# Substitutions in a minibinder against cytochrome C553

Target, cytochrome C553 from Xanthomonadales: MVAASLACGAALAHAAGPAKPTRLGLCAACHGETGMAQVPGVPNLAGQKLDYLRDALKQYRDGRRNVPQMRAAIGPMSDADLDELARWFSAQAPSHQGNP

Starting minibinder: PKLTDEQLDELEAGIIEWFGENLEPDDEDETPEEREEKIRERAEWFLQGLAEFVEMAGQPPYRRMFLRLLDALAGIGFPADLIRILRDVAQGAQ

Predicted structure:
């Protein structure tokens, strides 16, 4: 294995991650920026399957999940915002202890 | 902590105005009438969430979460007057 392979890998890693969503702070207030929640009773989002997160967010939007805290958090979001957030959190590495 | 009817009216009007300027369309073919109805429906839904969440803020973990949410709303440009109403009620300054 040559050093050039490692340099290419690092460059690809920079390009491969999703951009941080503009509305991320609304989720991160309770779930953490990477989706590793530090508040008791708030679920971790990091690395959940993308289709699960999309469907769960639609259920909050459609009223099938009635959780006031989530209504308040996603209220200002368009459908495009919600999809961007689902992609962000599904791409985060779950837990390894990333939280000090 | 509970929002009064006067506070709810003020928040609703402010949210509707802010959504009119800031809520991105979900459908590019949206008519003005469809958008106005969506804004009203989303504003009511959002306000109901805020009102119920602030009542939970009587308990410290929920208060901390709510105040963090208000900071995040400020960060995306939500009106400072509306945030002040919500923060004051959550902290018992009413």
């Amino acid at each position: 294995m040559v050093a050039a392979s490692l340099a290419c890998g690092a460059a690809l890693a920079h390009a491969a991650g999703p951009a941080k969503p503009t509305r991320l702070g609304l989720c991160a207030a309770c779930h953490g920026e990477t989706g590793m929640a530090q508040v008791p009773g708030v679920p971790n989002l990091a690395g959940q399957k993308l289709d699960y997160l999309r469907d769960a967010l639609k259920q909050y939007r459609d009223g099938r999940r009635n959780v006031p805290q989530m209504r308040a958090a996603i209220g200002p979001m368009s459908d495009a915002d919600l999809d961007e957030l689902a992609r962000w959190f599904s791409a985060q590495a779950p837990s390894h202890q990333g939280n000090p | 902590p509970k929002l009064t009817d006067e506070q709810l009216d003020e928040l609703e009007a402010g949210i509707i105005e802010w959504f009119g300027e800031n809520l991105e369309p979900d459908d590019e073919d949206e008519t003005p009438e469809e958008r106005e109805e969506k804004i009203r429906e989303r504003a009511e839904w959002f306000l109901q969430g805020l009102a119920e969440f602030v009542e939970m803020a009587g308990q410290p973990p929920y208060r901390r979460m709510f105040l963090r949410l208000l900071d995040a709303l400020a960060g995306i440009g939500f009106p400072a007057d509306l945030i002040r109403i919500l923060r004051d009620v959550a902290q018992g300054a009413q």

All structures and binding effects here come from computation, not experiment.

## 1. D26Y+L73M

In the starting binder, the first parent sequence, loop residue Asp26 hydrogen-bonds to the backbone of target Asp79, and Leu73 in helix 3 touches target Leu26. The mutant ranks far lower and is dropped. Met73 keeps its contact but Tyr26 finds no steady partner, suggesting a loosened loop.

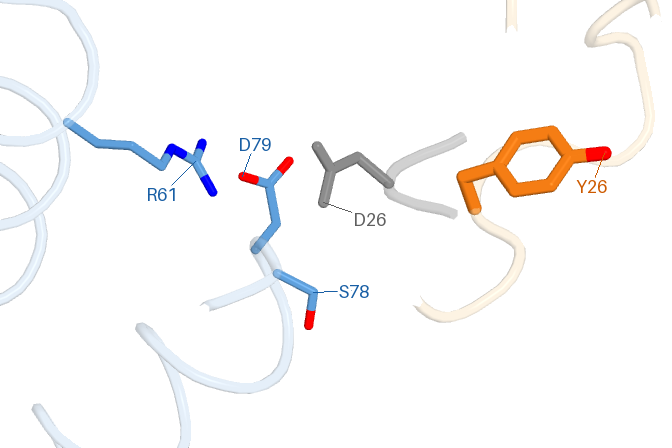
D26Y beside target Arg61, Ser78 and Asp79, with the old side chain gray, the new orange and target residues blue. Here and below, any dashes link polar atoms that lie close in one sampled model; the description keeps to bonds found in a majority of the models.

## 2. R42M+G49T+L69F

In binder helix 2, Arg42 meets target Arg61, and Gly49 grazes target Pro68, Arg71 and Ala72. Leu69 in helix 3 contacts target Leu26, Ala72 and Ala73. By the model, this mutant is far less likely to bind, so the parent sequence stays. No reliable complex emerges; larger side chains at 49 and 69 may crowd the interface.

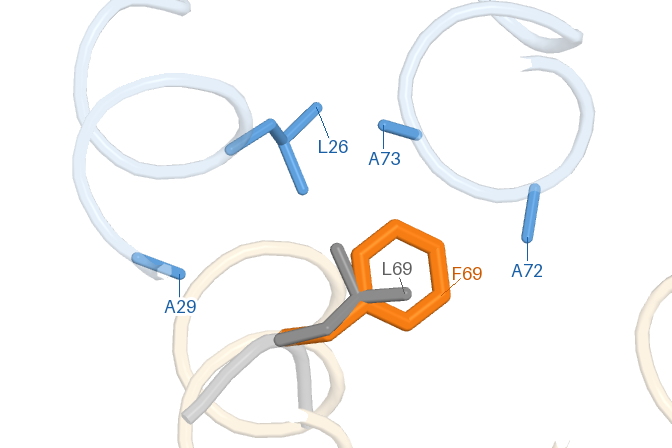
L69F among target Leu26, Ala29, Ala72 and Ala73.

## 3. R42W+E52Q+R68A

Binder Arg42 adjoins target Arg61, binder Glu52 forms a salt bridge with target Arg71, and binder Arg68 touches target Ala29. Replacing all three is predicted to diminish binding greatly, and the mutant is discarded. Its placement is too uncertain to single out a cause.

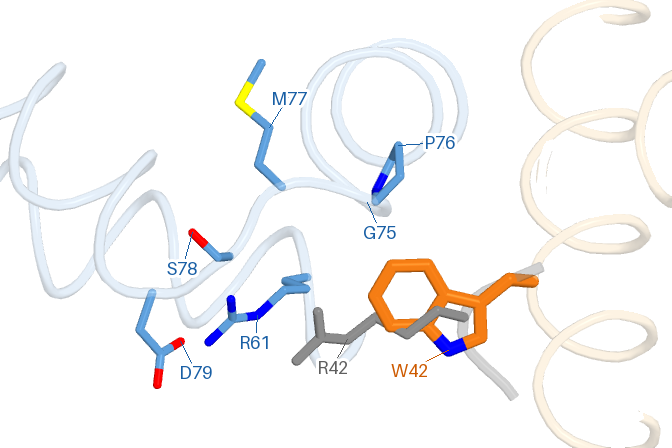
R42W near target Arg61 and Gly75 through Asp79.

## 4. E24Q+D26I

The binder's loop acids, Glu24 and Asp26, lie near target Asp81 and Asp79, respectively. Neutralizing both leaves the ranking about level, and the parent sequence stands. Gln24 only brushes the target and Ile26 makes no lasting contact. Reduced charge repulsion may offset the lost hydrogen bond.

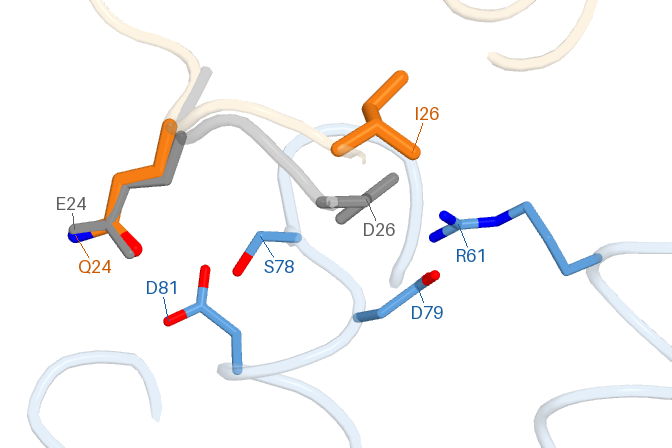
E24Q+D26I with target Arg61, Ser78, Asp79 and Asp81.

## 5. L8R+L23Y+E30L

In the binder's loop, Leu23 rests on target Met77, while binder Leu8 (helix 1) and Glu30 (loop) lack steady target contacts. The mutant ranks higher and becomes the parent sequence. Tyr23 still meets Met77, and binder Asp26 gains contact with target Ser78. The aromatic ring may seat the loop better, though no substitution is isolated.

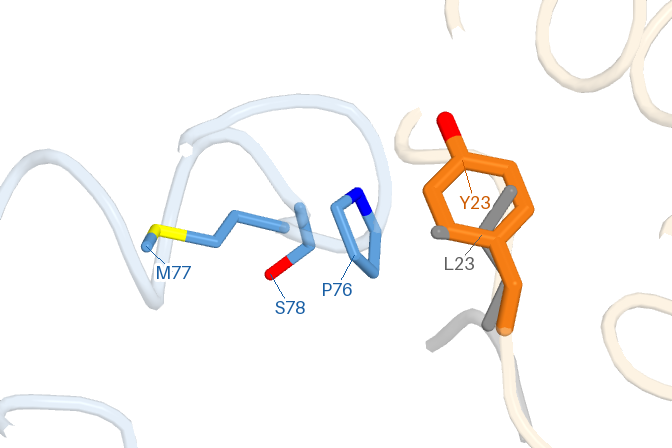
L23Y beside target Pro76, Met77 and Ser78.

## 6. G49E+E52V

Along binder helix 2, Gly49 scarcely reaches the target, and Glu52 now contacts only target Pro68. The pair is predicted to boost binding and is carried forward. Glu49 lies against target Arg71 and Ala72, forming a salt bridge with the arginine, while Val52 keeps Pro68. Filling the space beside a positive charge with an acid plausibly helps, although either substitution could contribute.

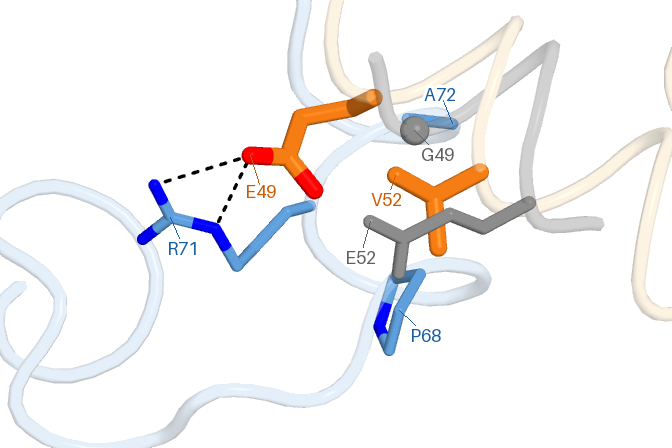
G49E+E52V facing target Pro68, Arg71 and Ala72.

## 7. D26M+L50F

Binder Asp26 now hydrogen-bonds to the backbone of target Asp79 and Ala80; Leu50 in helix 2 skims target Ala72. The mutant ranks lower and is set aside. Phe50 reaches Ala72, but methionine does not reproduce the loop's hydrogen bonds, a loss that may outweigh the added packing.

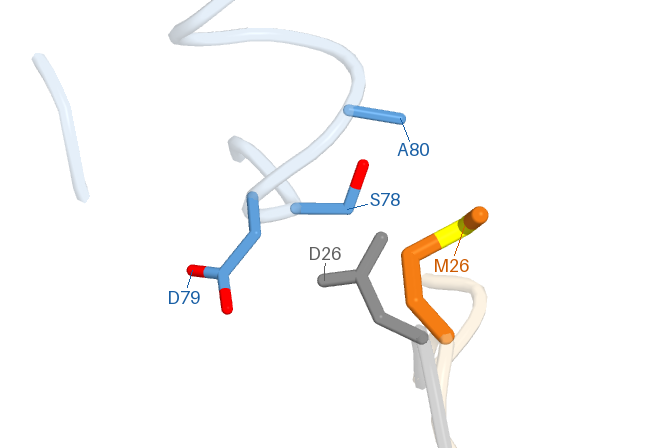
D26M with target Ser78, Asp79 and Ala80.

## 8. F19K+F53Y

Phe19 in binder helix 1 covers target Gly75 and Pro76, and Phe53 in helix 2 touches target Gln69. Predicted binding falls sharply, so neither substitution is kept. The model settles on no dependable arrangement. Lysine's charge probably suits the nonpolar proline poorly, but the added hydroxyl could also interfere.

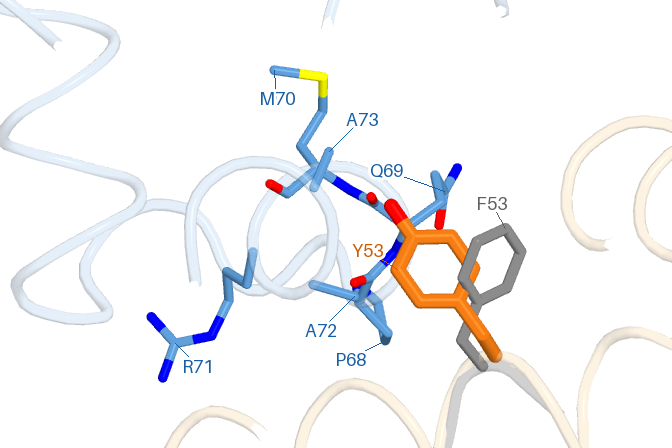
F53Y, overlaid on the parent's pose, with target Pro68 through Ala73.

## 9. Y62H+L69M

In binder helix 3, Tyr62 contacts target Gln69, and Leu69 spans target Ala72 and Ala73. The model finds this mutant less likely to bind, and the parent sequence remains. His62 hardly reaches Gln69 and Met69 retains only Ala72, suggesting a looser fit at both sites.

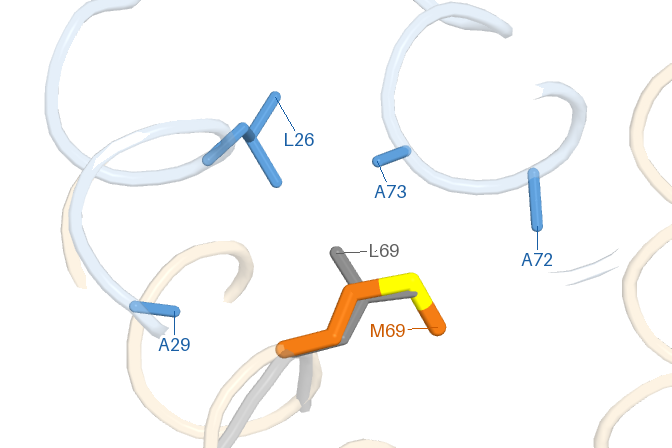
L69M among target Leu26, Ala29, Ala72 and Ala73.

## 10. D26S+E49D

Binder Asp26 holds the target backbone at Asp79 and Ala80, while binder Glu49 pairs with target Arg71. Shortening both is predicted to diminish binding and is not adopted. Asp49 preserves the salt bridge, but Ser26 disengages and binder Trp45 loses target Arg61 and Arg71. The charge pair alone seems insufficient to preserve the fit.

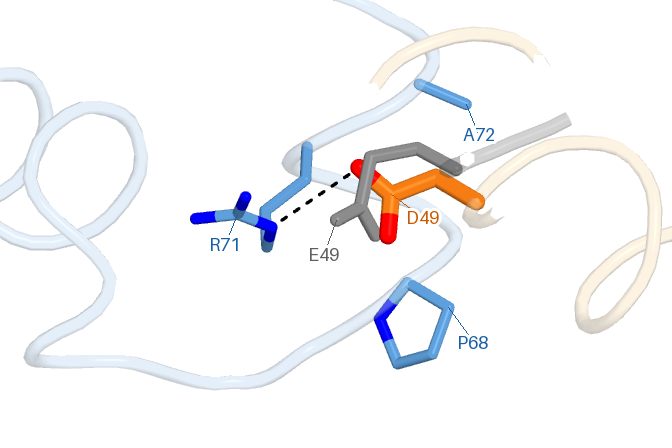
E49D beside target Pro68, Arg71 and Ala72.

## 11. L50A+F53I

On binder helix 2, Leu50 lightly touches target Ala72, and Phe53 leans on target Gln69. This mutant ranks far below the parent sequence, which stays. No trustworthy complex is predicted; the smaller side chains may weaken the interface or the binder's own core.

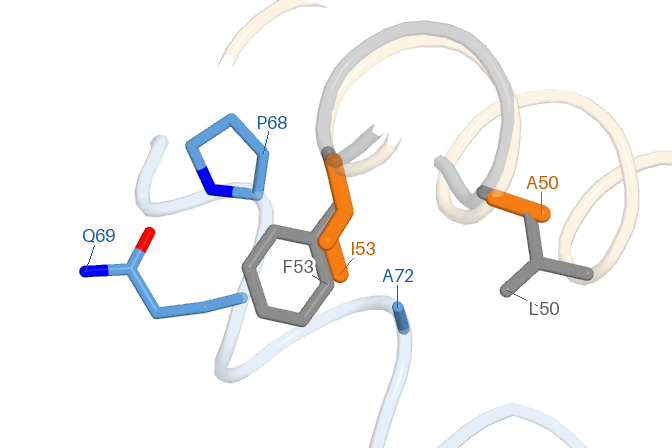
L50A+F53I, overlaid on the parent's pose, with target Pro68, Gln69 and Ala72.

## 12. W45M+V52E

Trp45 in binder helix 2 spreads across target Arg61, Arg71, Ile74 and Gly75, and binder Val52 touches target Pro68. By the model, the mutant is more likely to bind, and it becomes the parent sequence.

Met45 has no steady target contact, and the restored Glu52 merely grazes target Asn66 and Pro68. However, binder Arg42 gains a hydrogen bond to the backbone of target Gly75, and binder Phe53 reaches Pro68. Removing the bulky indole may let these neighbors settle closer, though the two substitutions cannot be separated.

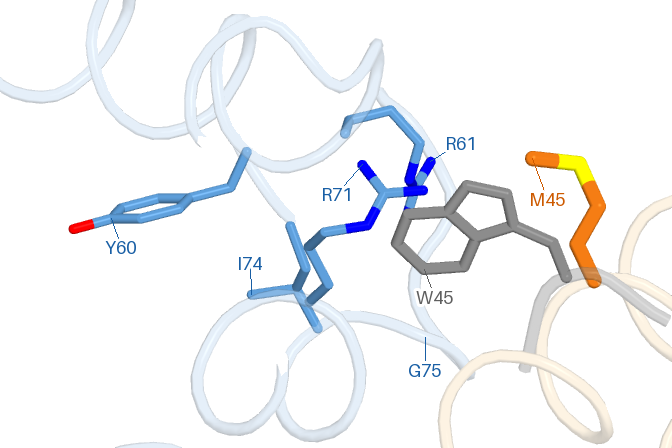
W45M with target Tyr60, Arg61, Arg71, Ile74 and Gly75.

## 13. Y23Q+Y62N

Binder Tyr23 lies on target Met77 and Ser78, and binder Tyr62 on target Gln69. Exchanging the rings for amides ranks far lower and is rejected. Gln23 loses its contacts, Asn62 nearly does, and binder Asn22 and Asp26 each lose a hydrogen bond. The rings may both supply packing surface and position their neighbors.

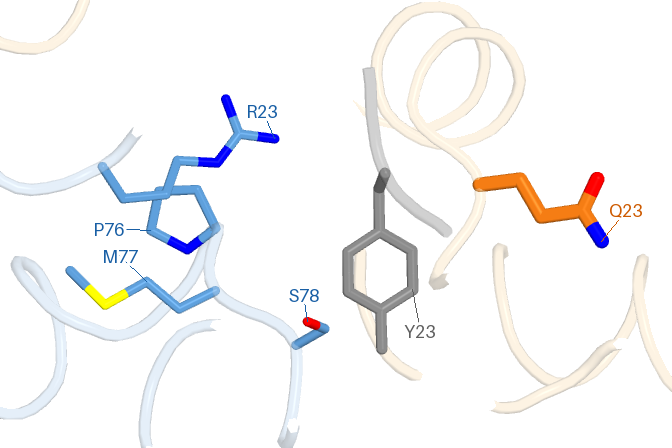
Y23Q near target Arg23, Pro76, Met77 and Ser78.

## 14. R42E+F46Y+F53L

Along binder helix 2, Arg42 bonds to target Gly75, Phe46 covers target Gly75 and Pro76, and Phe53 contacts target Pro68, Gln69 and Ala72. A large drop in binding is predicted, leaving the parent sequence in place. The pose is uncertain, but glutamate cannot donate arginine's hydrogen bond, and altering both phenylalanines may spoil the packing.

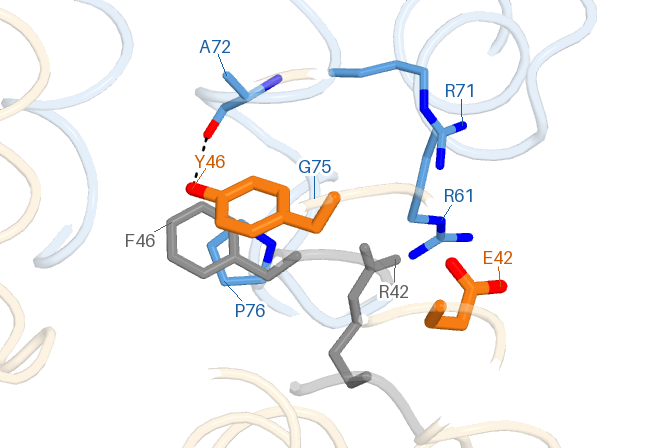
R42E+F46Y with target Arg61, Arg71, Ala72, Gly75 and Pro76.

## 15. F46L+E49R+F53H

Binder Glu49 rests on target Arg71 and Ala72, flanked by binder Phe46 and Phe53 on the target's prolines. The model rates this mutant much less likely to bind, and it is dropped. No clear binding mode appears. Arg49 may repel target Arg71, and losing the phenylalanines could compound the cost.

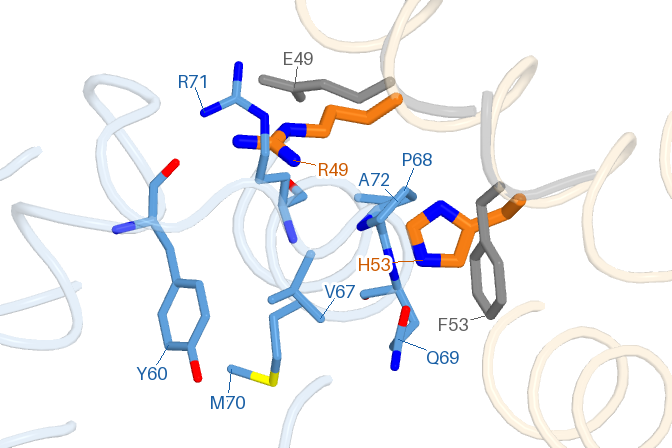
E49R+F53H, overlaid on the parent's pose, with target Tyr60 and Val67 through Ala72.

## 16. Y23L+M56L

Tyr23 in the binder's loop meets target Met77 and Ser78; Met56 in helix 2 meets target Pro68. The mutant ranks lower and is not retained. Both leucines keep those partners, so their contacts do not explain the result. Shifts elsewhere may matter, including binder Asp26 losing its bond to target Ala80.

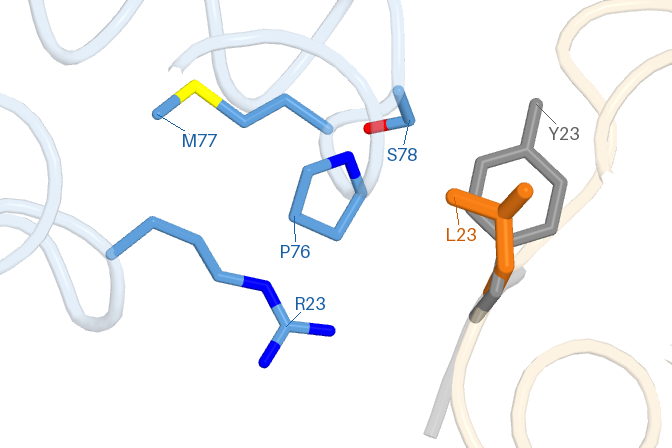
Y23L near target Arg23, Pro76, Met77 and Ser78.

## The resulting design and what the target favors

The best design is mutant 12, which ranks far higher than the start. It carries L8R+L23Y+E30L+W45M+G49E, with position 52 back to glutamate.

Final sequence: PKLTDEQRDELEAGIIEWFGENYEPDDEDLTPEEREEKIRERAEMFLQELAEFVEMAGQPPYRRMFLRLLDALAGIGFPADLIRILRDVAQGAQ

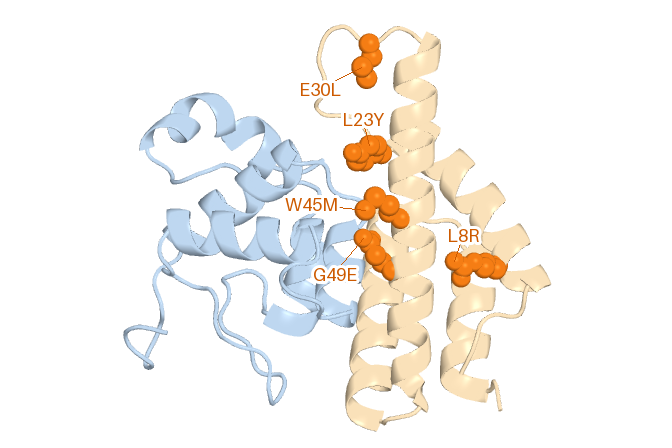
The final complex, with the target pale blue, the binder pale orange and side chains that differ from the start as orange spheres.

The predictions favor a largely nonpolar face along the target's Pro68 to Pro76 stretch. Binder Trp18, Phe19 and Phe46 gather at target Pro76, binder Phe53, Met56 and Tyr62 cover target Pro68 and Gln69, and binder Leu69 fits against target Ala72 and Ala73. Beside them, the binder's aliphatic Ala72, Leu73 and Ile76 meet target Leu26.

Around this face, the favored binder has tyrosine at 23, glutamate at 49 opposite target Arg71, and Asp26 and Arg42 hydrogen-bonding to the target backbone. Asp26 is not indispensable, since isoleucine is tolerated together with E24Q. Nor does position 45 need a large ring, however much surface it covers.

The predictions disfavor replacing the binder's Phe19, Phe46, Phe53, Arg42 or Leu69, shrinking its tyrosines at 23 and 62, and putting a positive charge at 49. Because every mutant combines substitutions, each of these preferences remains an inference.